Client: The target is a cupin type-2 domain-containing protein from Actinomycetota.

Target sequence: MKIKKKSELNPIIMNDGEVSGIKFFPMITEKDGAPNFAMRLFEIEPHGHTPKHTHPWEHEVVILSGSGYVLKVEEKIAIEKDDFILVPPEMLHQFIAGENGMNMVCVVPNEGQPK

Starting minibinder: HLTEDQQQLIQYKIEQLENEVKVFKKMLAKAKDIRDNPSDLSEEDRRKIVRRISSIEYSIRMRKREIRYLKRLQ

In silico complex, binder last:
Amino acid sequence: MKIKKKSELNPIIMNDGEVSGIKFFPMITEKDGAPNFAMRLFEIEPHGHTPKHTHPWEHEVVILSGSGYVLKVEEKIAIEKDDFILVPPEMLHQFIAGENGMNMVCVVPNEGQPK
Amino acid sequence: HLTEDQQQLIQYKIEQLENEVKVFKKMLAKAKDIRDNPSDLSEEDRRKIVRRISSIEYSIRMRKREIRYLKRLQ
């Protein structure tokens, strides 16, 4: 059994023209002995955002704290703590934090993750 | 010149795109197998699978193009 603490990980800082204000923590991955799924934490600063993009796999997301929006194609949908989001494969999406930031956990299949 | 954070992000993006290509190649192989097994296909489904194959091939090409671009920034 593995218990991973956020304080023991160095995040990947995501801040460029396509993504803004994100600390990315690959909390539980295949390297930890998880054979099917990777669990990743995104800490998004106020007004920060993920890229607007598609992937050939699904994302299963839970909002741990804060609030913001998920952009579904051209529709902005409000989301907040305790919301659960399924992003189907190949759907154009973007997560955007509101004024107080937003932390979320995203679970994806291991096929889509760096080893 | 790129910062350490920028280099790390670019490397993450390259690896993510490479993984996307791998998944799309598996999807492409499955789609081509369906196309080449005519006993399982209606005319409508044949048209759908041909369009699907073209879409997957385009997705692979665009990812490979982006990977090349990102590698030049390193």

Consultant: All the structures and outcomes we discuss are computed predictions about the interface, and none is measured.

Client: The first step puts tyrosine in place of Asn19 and tryptophan in place of Glu20, in the binder's first helix.

Consultant: The modelled interface deteriorates, and the binder cannot be placed reliably. Asn19 originally hydrogen-bonds to the backbone of target Gln113, and Glu20 to target His55. Two large rings may crowd this patch. The starting design remains the incumbent, our best so far.

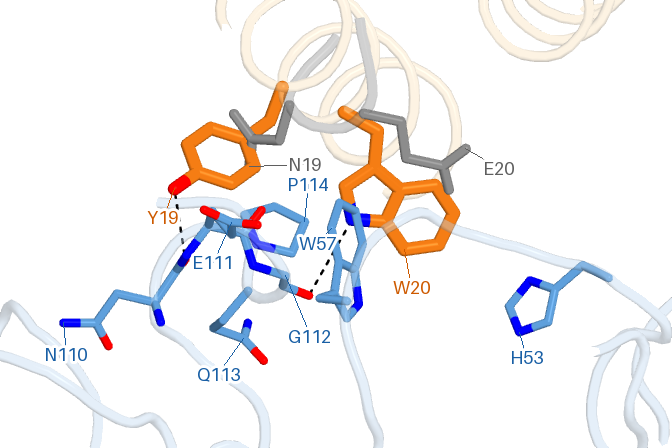
Tyrosine at 19 and tryptophan at 20 near target Trp57 and Asn110 to Pro114, with old side chains gray, new ones orange and target residues blue. In every panel, a dashed line is a polar contact in that particular model; the text follows the consensus of the predictions, so the two can differ.

Client: What about histidine in place of Asn19, with lysine in place of Glu66 in the second helix?

Consultant: This outperforms in silico and becomes the incumbent. His19 hydrogen-bonds to the backbone of target Asn110 and Glu111, though binder Glu20 loses its bond to target His55. Glu66 sat beside the target's like-charged Glu18, where lysine now forms a salt bridge. Turning repulsion into attraction plausibly helps, but either substitution could contribute.

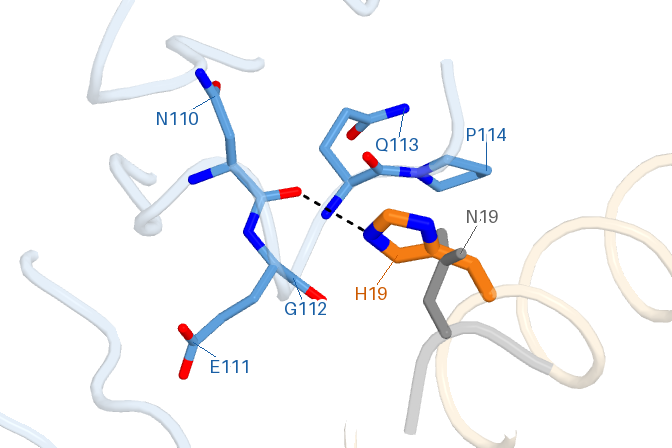
Histidine at 19 beside target Asn110 to Pro114.

Client: And isoleucine in place of Gln16?

Consultant: The prediction holds level, so glutamine stays. It hydrogen-bonds to the backbone of target Gly112, whereas isoleucine rests against target Trp57, Gly112 and Pro114. Nonpolar contact may offset the lost bond.

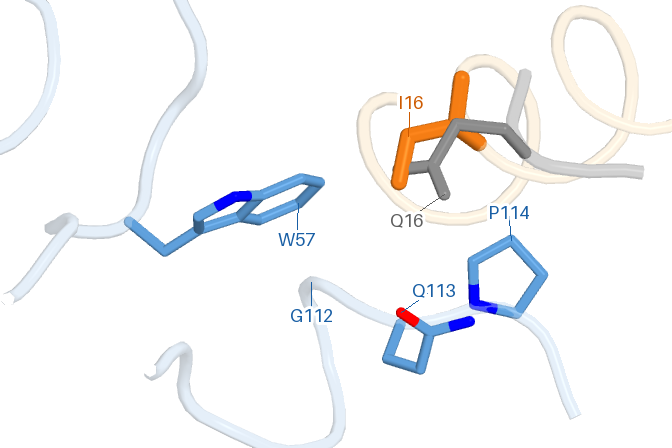
Isoleucine at 16 with target Trp57, Gly112 and Pro114.

Client: Next is alanine in place of His19.

Consultant: That is expected to be a stronger binder, and we keep it. Histidine's backbone bonds go, alanine nestles against target Gly112 and Gln113, and binder Lys26 regains a salt bridge to target Glu111. I infer that this loop accommodates a methyl group more comfortably than a ring.

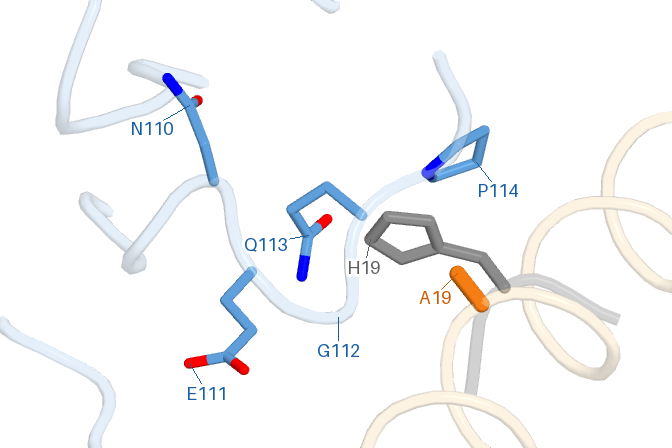
Alanine at 19 next to target Asn110 to Pro114.

Client: How about phenylalanine in place of Leu9 and isoleucine in place of Gln16?

Consultant: The pair underperforms in silico and is dropped. Phe9 keeps leucine's contacts with target Met14 and Asp16 and adds Ile12 and Val19. However, binder Lys13 loses its salt bridge to target Glu18, and binder Arg63 its bond to the backbone of target Thr54. Isoleucine at 16 was neutral earlier, so I suspect the ring shifts the binder.

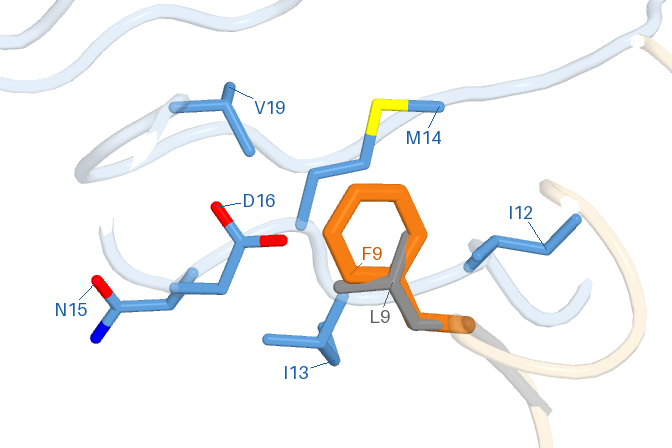
Phenylalanine at 9 among target Ile12, Met14, Asp16 and Val19.

Client: What does leucine in place of Gln16 do?

Consultant: The modelled interface is essentially unchanged, and the incumbent stands. Leucine retains the contact with target Pro114 but cannot make glutamine's hydrogen bond, which again looks dispensable.

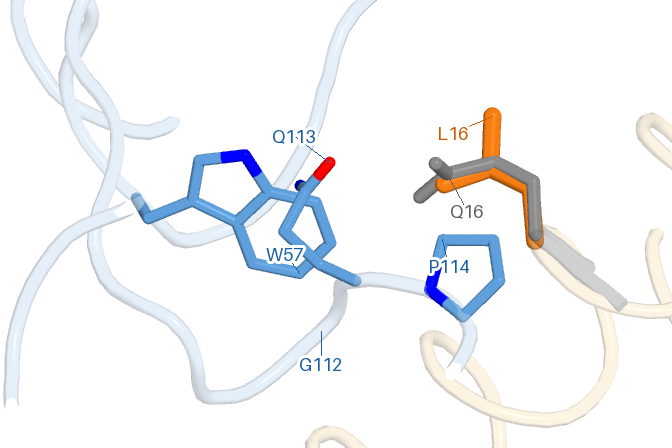
Leucine at 16 near target Trp57, Gly112 and Pro114.

Client: Now tryptophan in place of Asp5, asparagine in place of Lys13 and threonine in place of Ala19.

Consultant: The modelled interface deteriorates sharply, with no trustworthy placement, so none is kept. In the incumbent, Asp5 touches target Ile13, and Lys13 pairs with target Asp16 and Glu18. Neutral asparagine cannot form those salt bridges, though the added bulk at 5 or branching at 19 could also be responsible.

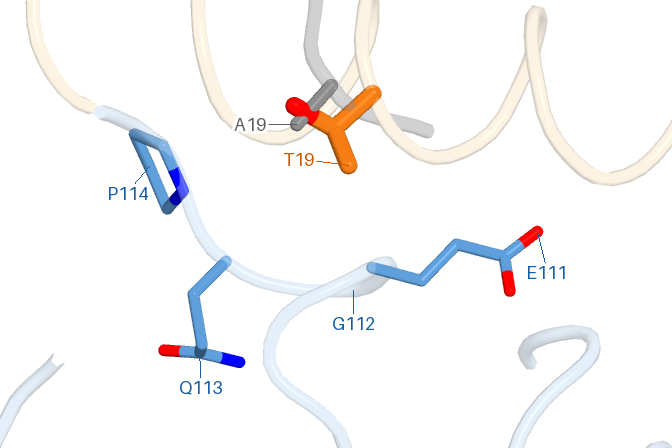
Threonine at 19 beside target Glu111 to Pro114.

Client: And glycine in place of Ser39, in the binder's loop?

Consultant: It performs about equally in silico, so serine stays. Neither residue has a lasting contact with the target. The salt bridge from binder Arg52 to target Glu90 disappears without evident cost.

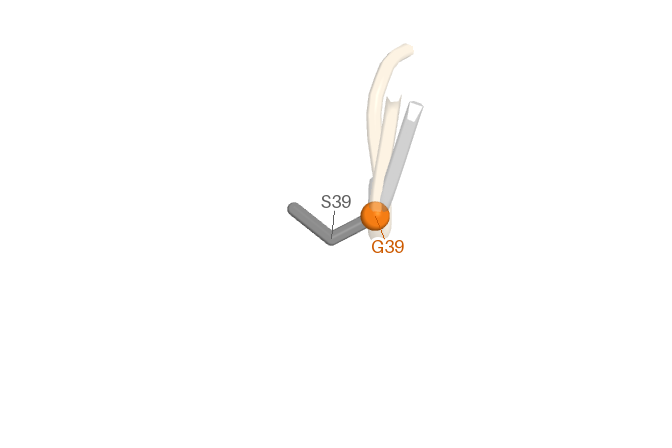
Glycine at 39, with no target residue near enough to draw.

Client: Suppose we put lysine in place of Glu4 and leucine in place of Gln16.

Consultant: Predicted binding is much the same, and we keep neither. Position 4 stays clear of the target with either charge, and Leu16 again trades away the hydrogen bond while touching target Pro114.

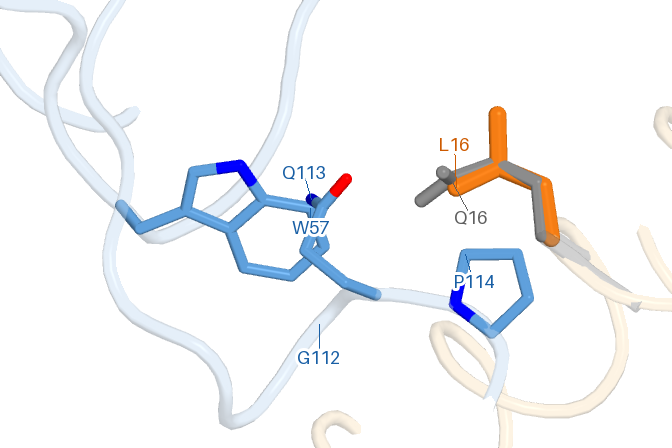
Leucine at 16 with target Trp57 and Gly112 to Pro114.

Client: Then serine in place of Gln16, asparagine in place of Glu20 and isoleucine in place of Lys26?

Consultant: I expect a far weaker binder, so the incumbent stays. No dependable pose emerges. The original residues reach target Gly112 and Pro114, Trp57, and Glu111 respectively. Shortening two side chains while removing a salt bridge may strip away too much, but I cannot apportion the loss.

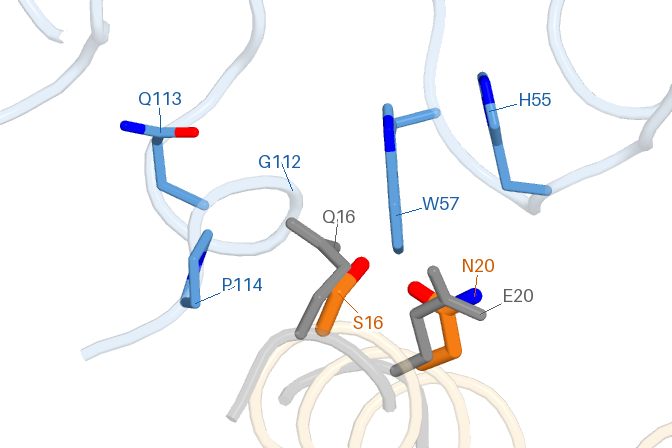
Serine at 16 and asparagine at 20 near target His55, Trp57 and Pro114.

Client: What of valine in place of Glu15 and glutamine in place of Lys66?

Consultant: In silico, that underperforms and is set aside. Valine touches target Pro114 as glutamate did, while Gln66 only grazes target Glu18. The missing salt bridge is the likelier cause, although valine is also less comfortable in a helix.

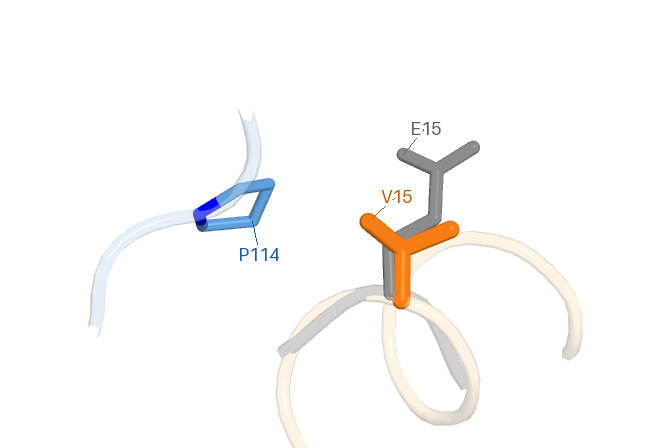
Valine at 15 against target Pro114.

Client: Consider isoleucine in place of Leu9 and tyrosine in place of Gln16.

Consultant: Here the modelled interface deteriorates severely, and both are discarded. The binder has no convincing position. Isoleucine's branching may disturb leucine's fit against target Met14 and Asp16, or tyrosine may be too large for glutamine's spot beside target Gly112 and Pro114.

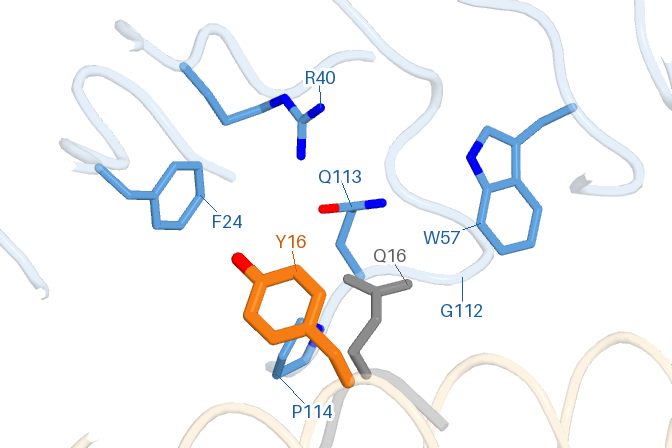
Tyrosine at 16 near target Phe24, Arg40, Trp57 and Pro114.

Client: How does alanine in place of Leu17 fare, with asparagine in place of Ala19?

Consultant: The modelled interface improves, giving a new incumbent. Position 17 has no steady target contact before or after. Asn19, the starting residue restored, now touches target Trp57 and hydrogen-bonds to the backbone of target Glu111. Binder Gln16 shifts toward target Trp57, and binder Glu20 regains target Pro56, while Lys26 loses its salt bridge. These mixed changes do not clearly explain the gain.

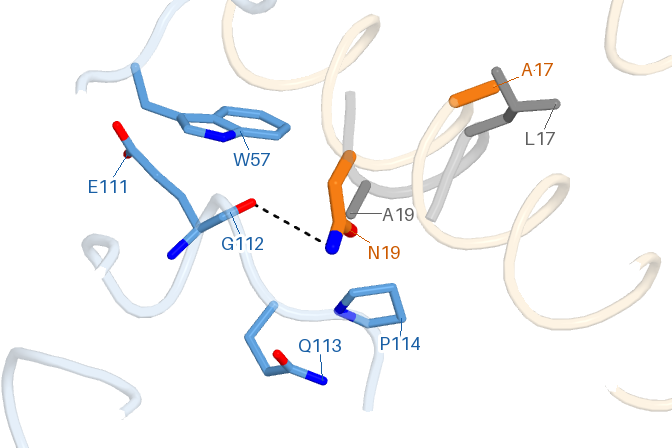
Asparagine at 19 and alanine at 17, with target Trp57 and Glu111 to Pro114.

Client: And leucine in place of Gln16, glycine in place of Asn19 and alanine in place of Ser59?

Consultant: This is expected to be a stronger binder, and all three carry forward. Where glutamine touched target Trp57, Leu16 spans His55, Trp57 and Pro114. Gly19 gives up asparagine's hydrogen bond and scarcely meets the target, while binder Lys26 recovers its salt bridge to target Glu111. Position 59 stays out of contact. Leucine was neutral earlier, so perhaps the room left at 19 lets it settle, though no substitution is isolated here.

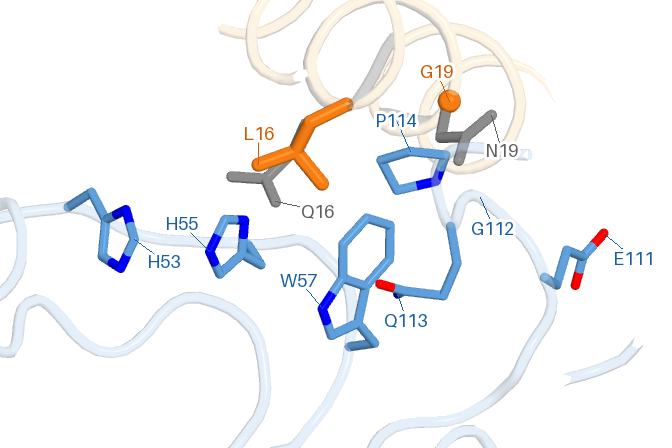
Leucine at 16 and glycine at 19 near target His55, Trp57, Gly112 and Pro114.

Client: What about tyrosine in place of Glu15, leucine in place of Val23 and methionine in place of Arg63?

Consultant: They underperform heavily in silico, with no credible docking, and are left behind. Glu15 lies against target Pro114, and Val23 against target Pro56, Trp57 and Glu111, so larger replacements may not fit. Methionine also cannot reproduce arginine's hydrogen bonds to target Thr54.

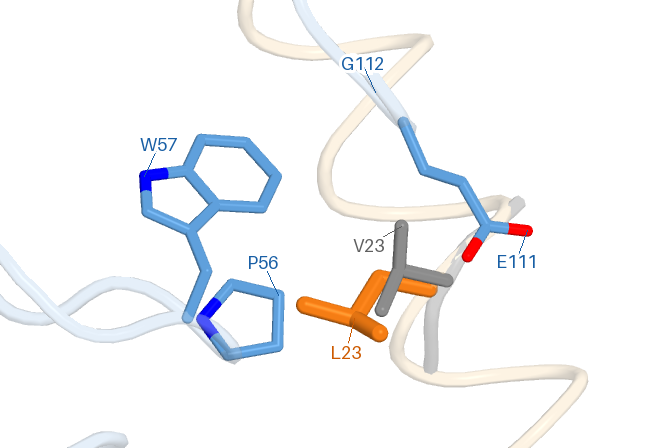
Leucine at 23, overlaid on the incumbent's pose, beside target Pro56, Trp57 and Glu111.

Client: And glutamate in place of Gln8, with histidine in place of Arg52?

Consultant: The modelled interface neither gains nor loses appreciably, so the incumbent holds. Glu8 touches target Ile12 just as glutamine does, and His52 replaces the salt bridge to target Glu90 with a hydrogen bond.

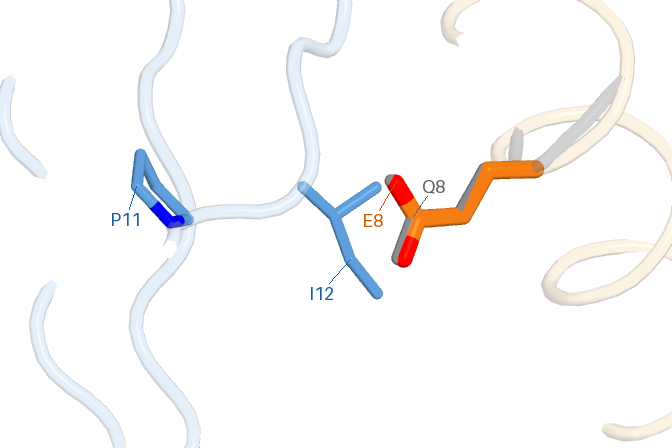
Glutamate at 8 near target Pro11 and Ile12.

Client: Which design comes out best overall?

Consultant: The incumbent carrying Leu16, Ala17, Gly19, Ala59 and Lys66. It is expected to be a much stronger binder than the start, and its interface is confidently modelled.

Final sequence: HLTEDQQQLIQYKIELAEGEVKVFKKMLAKAKDIRDNPSDLSEEDRRKIVRRISSIEYAIRMRKRKIRYLKRLQ

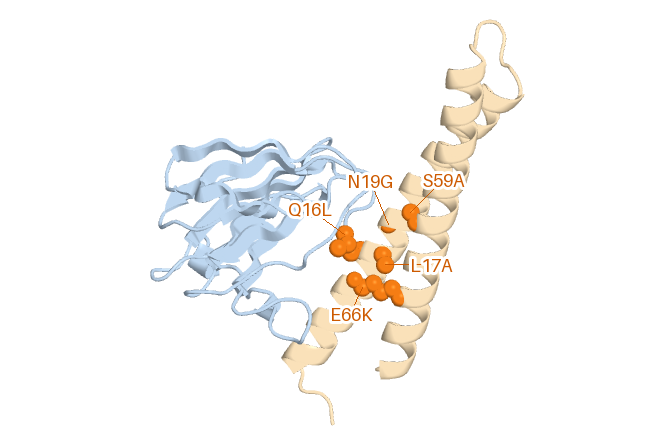
The final complex, with the target pale blue, the binder pale orange and side chains that differ from the start as orange spheres.

Client: So what does this target want from a binder?

Consultant: The predictions favor a first helix with closely fitting nonpolar side chains. Binder Leu9 and Tyr12 cover the patch around target Met14, Leu16 spans target His55, Trp57 and Pro114, and binder Val23 and Phe24 meet target Pro56. Position 19 does best as glycine in the final combination, though alanine and asparagine also serve.

They also favor positive charges facing the target's acids: binder Lys13 at Asp16 and Glu18, Lys66 at Glu18, and Lys26 at Glu111. Binder Glu20 and Arg63 supply hydrogen bonds to target His55 and Thr54, while positions 8 and 52 appear more forgiving.

The predictions disfavor large aromatics added along the contact face, and the removal of those lysines. Those warnings come from combined substitutions, so the blame on any one residue remains an inference.